Student: The target is a DUF6415 family natural product biosynthesis protein from an unclassified Streptomyces.

Target sequence: MLGLLRRWAWTALDSEAVLDDVATALDGMTPSEEAIGTFVRRLRGHLMQLVDIAVSTRVRQKSAYADILIQQARALRAEEMPGGHHRGVPHLRRTAWFVSELLDQLVALGSIEGAA

Starting nanobody, numbered sequentially like the target: QVQLVESGGGLVQAGGSLRLSCAASGNIFSINAMGWYRQTPGSQRELVATISMTAGTYAGNTNYVDSVKGRFTISGDNAKNTVYLQMSSLKPEDTAVYYCNLVDFDPRRFRLYEYWGQGTQVTVSS

Structure prediction before any mutation:
Amino acid sequence: MLGLLRRWAWTALDSEAVLDDVATALDGMTPSEEAIGTFVRRLRGHLMQLVDIAVSTRVRQKSAYADILIQQARALRAEEMPGGHHRGVPHLRRTAWFVSELLDQLVALGSIEGAA
Amino acid sequence: QVQLVESGGGLVQAGGSLRLSCAASGNIFSINAMGWYRQTPGSQRELVATISMTAGTYAGNTNYVDSVKGRFTISGDNAKNTVYLQMSSLKPEDTAVYYCNLVDFDPRRFRLYEYWGQGTQVTVSS
């Protein structure tokens, strides 16, 4: 029963939306001051969904890189968003980097089906 | 910058013991993990054992693949930036190239860096 619920959680992942958001955040296009908070919250949501998949599929037991990545992703999520647009953009890009890295690890380790 | 120096591999009879060492040269940060993976030809590297440094000490979270639990023990020496894998009750299935691994977290750049040793052969004869 618990395994079925976990599979439903990770099969609900919209990997195209995750990849699109990562690409937007990392390609140098700066979000407006009005939009940055919503975008950061969306990326932080992606990050925690990927962490949940990683824990449920025991990725931490397969990779020290993924284990430290998850630990530091959780620390980043616990930070308050820095005030203002100037500090928000670096936070956005750090969050996007962790989303991208964790997604890559999950694909490489078989927890998520790869697009290629 | 960081280099990993492995030692302690070799040929041993089944039931025997070996101790692997891995020393990290250079400066590493206070949040890191070190350990070993192993690989046979035609397969992916598999995690064998890791130990994490937090708050400047190798204490706490260790991780082992199920097939070595109770036979292998990982430990660390903060002063030497060195980790050890004590391998006991060795089996022919443990025959592989063992690679030291370091994952180091740079808090200023907010990035993870991964380093690998050159590998050391462990051969367990029947």

Tutor: Every structure and binding effect here is a computational prediction, not a measurement.

Student: In the first trial, does F105L+R111Y raise, lower or preserve binding?

Tutor: It is predicted to lower it. In CDR3, L105 keeps phenylalanine's contact with target Q72, but Y111 fails to hold target W97 as arginine did. Binder V103 also loses target I68. These losses may outweigh a new contact between binder N63 and target R60. The starting design remains the incumbent.

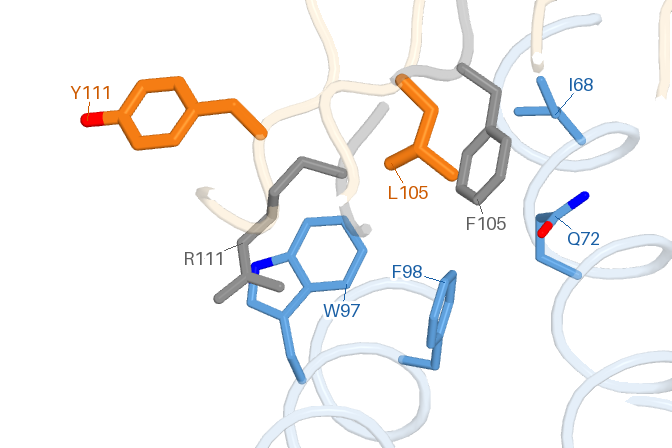
F105L+R111Y near target I68, Q72, W97 and F98, with old side chains gray, new ones orange and target residues blue. Each close-up shows one of several predicted models, with close polar atoms joined by dashes; some don't hold up in repeat predictions, and the text doesn't count them.

Student: How would you summarise the effect of F110G+R111Y?

Tutor: Enhanced binding is predicted, making this the incumbent. Binder F110 lay against target L76, R94 and F98, whereas glycine only grazes R94, W97 and F98. This time Y111 rests on target W97. Glycine's flexibility may let the aromatic rings meet, despite lost contacts with target Q72 and R60 elsewhere.

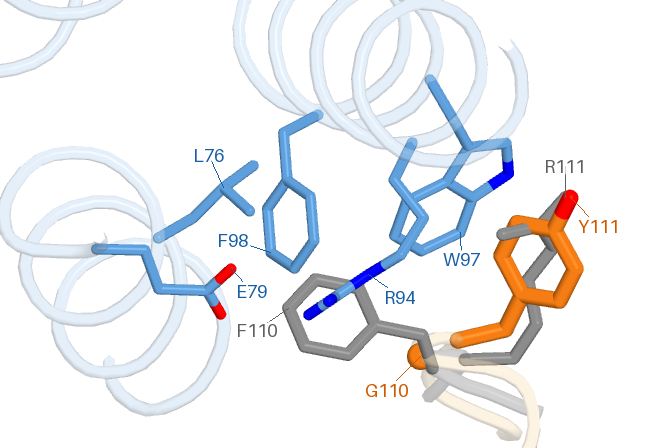
F110G+R111Y near target L76, R94, W97 and F98.

Student: True or false: I31Q+A33M+F105Y strengthens binding.

Tutor: False; predicted binding gets much weaker. Binder position 31 in CDR1 stays marginal, and Y105 still meets target Q72. M33 trades alanine's contact with target I68 for A64 and D67, so its bulk may disturb a close fit.

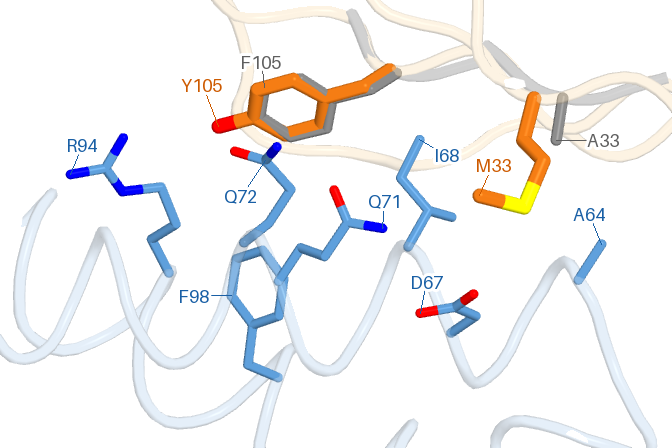
The A33M and F105Y replacements near target A64, D67, I68 and Q72.

Student: What is the effect of N101I+E114D?

Tutor: Decline, predicted to be steep. In CDR3, N101 brushed target A64 and E114 lay against target Y65. Aspartate may be too short for that contact, but the variant has no reliable placement to confirm it.

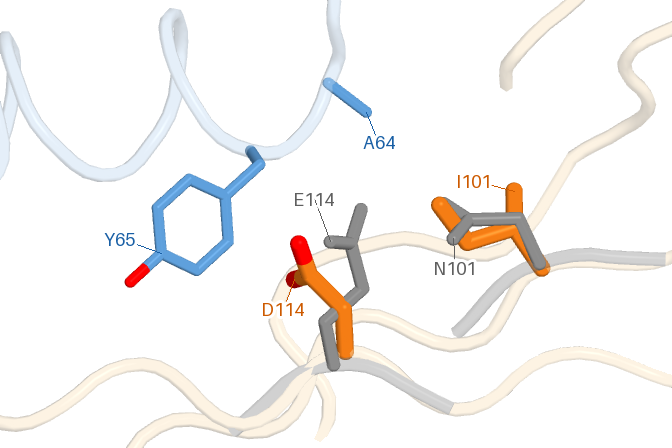
N101I+E114D, overlaid on the earlier pose, near target A64 and Y65.

Student: Does M53N+F105N raise, lower or preserve binding?

Tutor: It raises predicted binding and becomes the incumbent. Position 53 in CDR2 makes no lasting contact before or after. N105 only skims target Q72, and binder V103 loses target A64, but the binder's G110 backbone gains a hydrogen bond to target R94. Perhaps the smaller residue at 105 lets the loop settle, though neither replacement is tested alone.

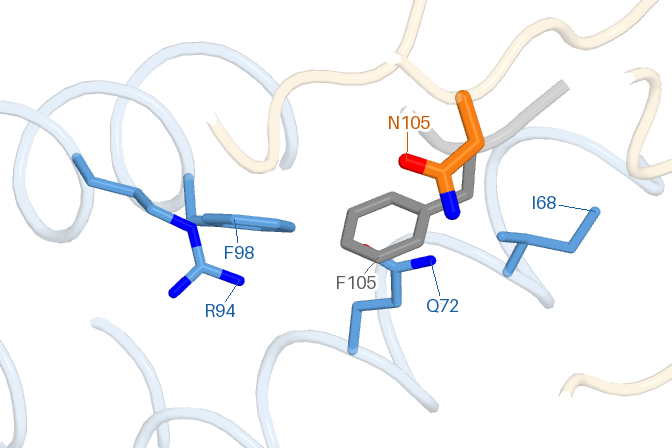
F105N near target I68, Q72, R94 and F98.

Student: What follows from R109K+L112A?

Tutor: Greatly reduced binding is expected, with no dependable pose. Binder R109 hardly reached target R94, while L112 nestled among target Y65, I68, L69 and Q72. Alanine would leave that largely hydrophobic patch underfilled, which seems the likelier cause.

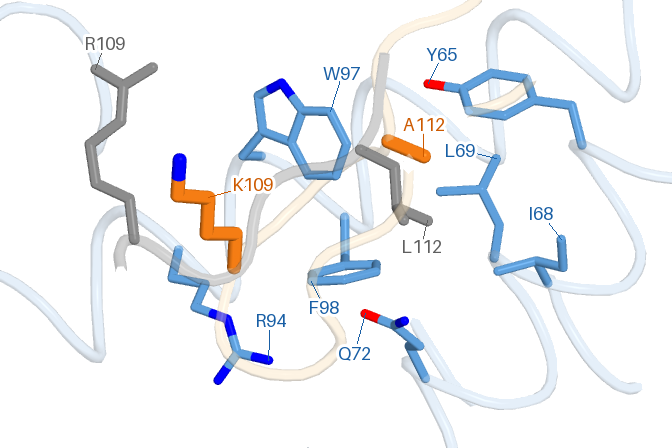
R109K+L112A, overlaid on the earlier pose, near target Y65, I68, L69 and R94.

Student: True or false: V103L+Y111R+E114K improves binding.

Tutor: False; modelled binding falls sharply, and the pose is uncertain. Binder V103 touched target Y65 and I68, Y111 touched R94 and W97, and E114 touched Y65. Reshaping the valine, placing arginine beside target R94 and reversing glutamate's charge could each contribute.

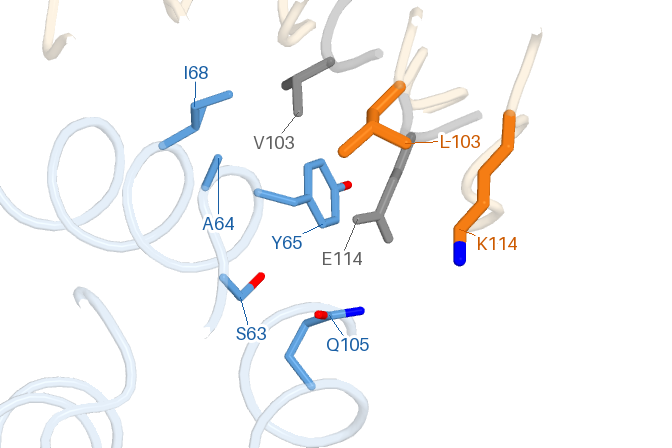
The V103L and E114K replacements near target A64, Y65 and I68.

Student: A verdict on Y111I+L112K+E114F?

Tutor: Decline, and the predicted drop is large. No trustworthy pose emerges. The binder loses its ring against target W97, puts a charge where leucine met target I68 and L69, and adds bulk beside target Y65. Any of these might be costly.

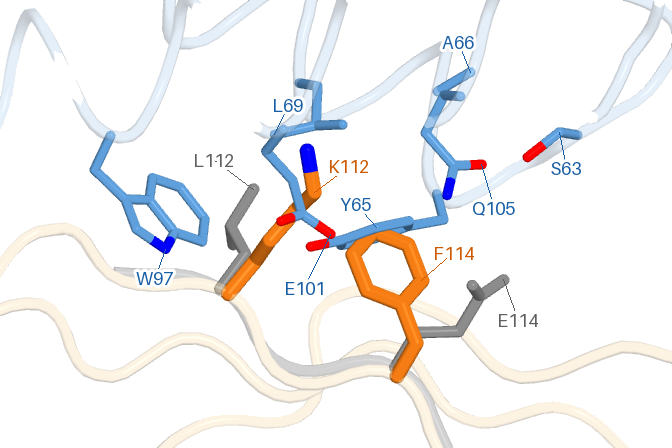
The L112K and E114F replacements, overlaid on the earlier pose, near target Y65, L69 and W97.

Student: Does A33R+Y111R raise, lower or preserve binding?

Tutor: It lowers it greatly in the prediction, leaving the placement unclear. Binder A33 sat at the edge of target A64 and I68, where a long charged chain may not fit. Y111R also removes the ring against target R94 and W97.

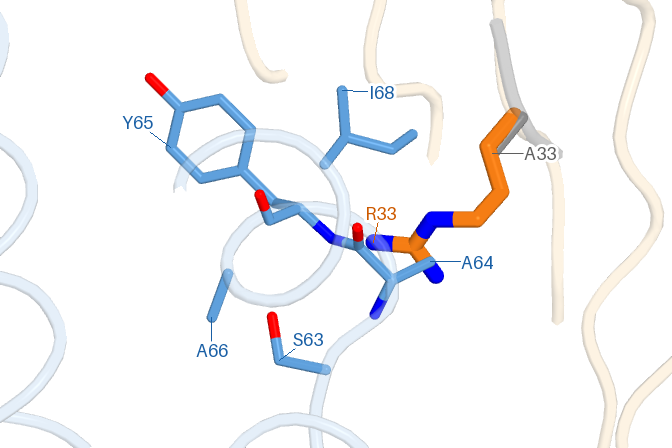
A33R, overlaid on the earlier pose, near target A64, Y65 and I68.

Student: How would you sum up V103I+Y113F+E114A?

Tutor: Much weaker predicted binding, without a settled pose. Binder V103 and E114 both leaned on target Y65, and Y113 brushed it. The first two replacements are chemically mild, but alanine removes most of glutamate's reach. Their effects cannot be separated.

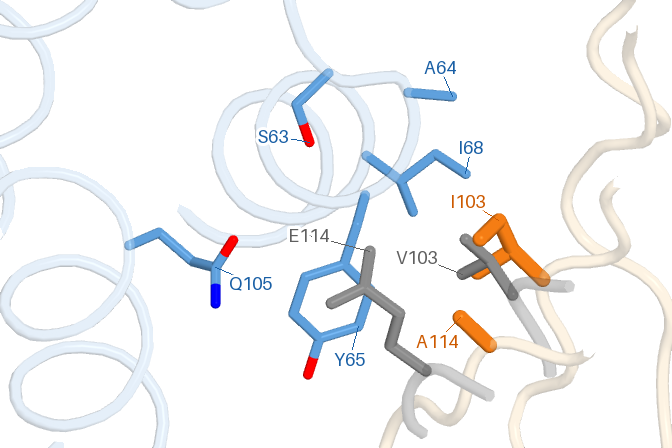
The V103I and E114A replacements near target A64, Y65 and I68.

Student: True or false: N32T+V103K strengthens binding.

Tutor: False; computed binding drops steeply, and no convincing pose remains. N32 in CDR1 only grazed target I68 and Q72. Lysine at binder position 103 would push a charge against target Y65 and I68, plausibly the greater problem.

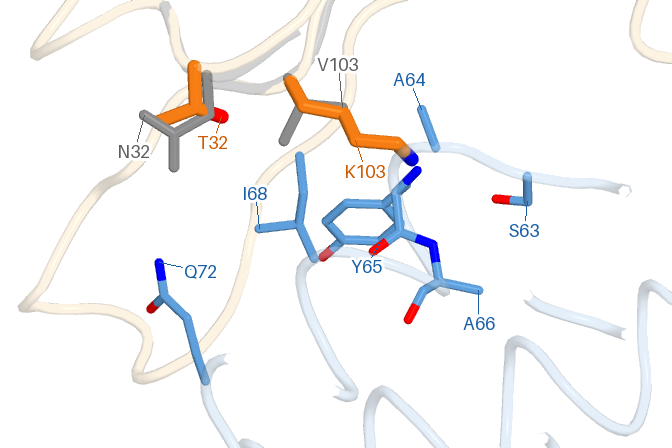
N32T+V103K, overlaid on the earlier pose, near target Y65, I68 and Q72.

Student: And A55D+T57S+P107R?

Tutor: Improvement, by prediction, so this becomes the incumbent. Binder positions 55 and 57 in CDR2 and 107 in CDR3 have no stable target contact before or after. The contacts do not explain the gain.

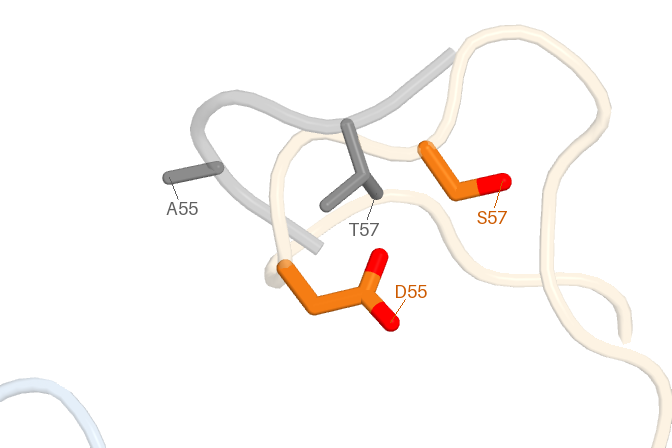
The A55D and T57S replacements, with no target residue close enough to draw.

Student: Does A33N+L112Y raise, lower or preserve binding?

Tutor: It is expected to lower it severely, with no reliable placement. Binder N33 brings a larger, polar group toward target A64 and I68. Tyrosine may be too bulky for leucine's niche among target Y65, I68, L69 and Q72.

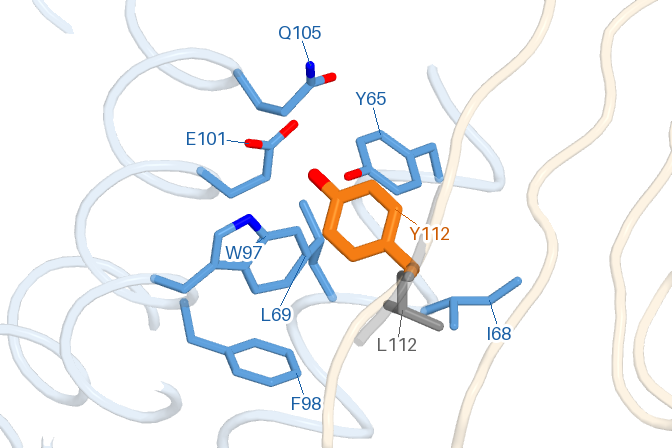
L112Y, overlaid on the earlier pose, near target Y65, I68 and L69.

Student: What is the consequence of G110N+L112R?

Tutor: Strongly reduced binding is predicted, and the pose is unresolved. Asparagine may disfavor the backbone shape that let binder G110 hydrogen-bond to target R94. Arginine would bring a charge into the hydrophobic site of binder L112.

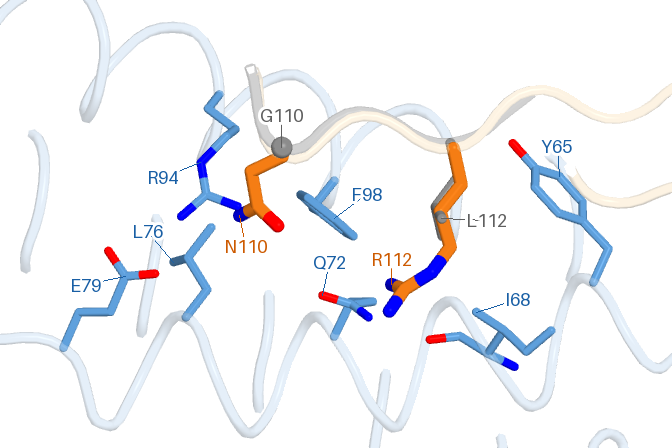
G110N+L112R, overlaid on the earlier pose, near target Y65, I68 and R94.

Student: True or false: V103L+E114V improves binding.

Tutor: False; predicted binding is far weaker, with an uncertain pose. Both original residues touched target Y65, and V103 also met target I68. The replacements are hydrophobic, so shape or glutamate's polarity may matter more than greasiness.

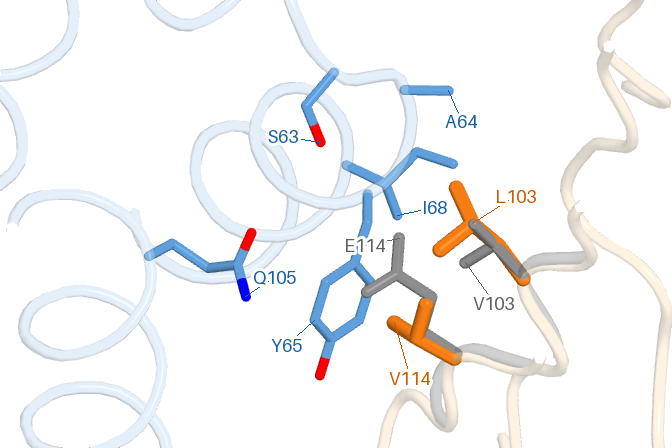
V103L+E114V near target A64, Y65 and I68.

Student: Which design is best overall?

Tutor: The incumbent carrying M53N+A55D+T57S+F105N+P107R+F110G+R111Y. It has a confidently modelled interface and is predicted to bind far better than the start.

Final sequence: QVQLVESGGGLVQAGGSLRLSCAASGNIFSINAMGWYRQTPGSQRELVATISNTDGSYAGNTNYVDSVKGRFTISGDNAKNTVYLQMSSLKPEDTAVYYCNLVDNDRRRGYLYEYWGQGTQVTVSS

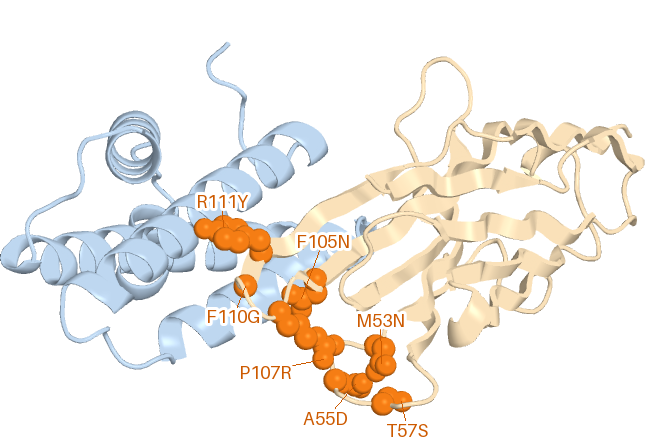
The final complex, with the target pale blue, the binder pale orange and side chains differing from the start as orange spheres.

Student: What does this target want from a binder?

Tutor: The predictions favor compact hydrophobic side chains, binder V103 and L112, against the helical patch around target Y65 and I68, with E114 alongside Y65. They also favor glycine at binder position 110, hydrogen-bonding through its backbone to target R94, beside an aromatic Y111 against R94 and W97. Position 105 needs no ring.

Outside CDR3, binder Y37 hydrogen-bonds to the backbone of target A64, L47 meets K62, T50 meets A64, and T54 touches I68 and hydrogen-bonds to Q71. None of these is varied here.

The predictions argue against enlarging binder A33, putting charge at 103 or 112, resizing either of those side chains, or replacing E114. Every such change comes with other replacements, so each warning is an inference.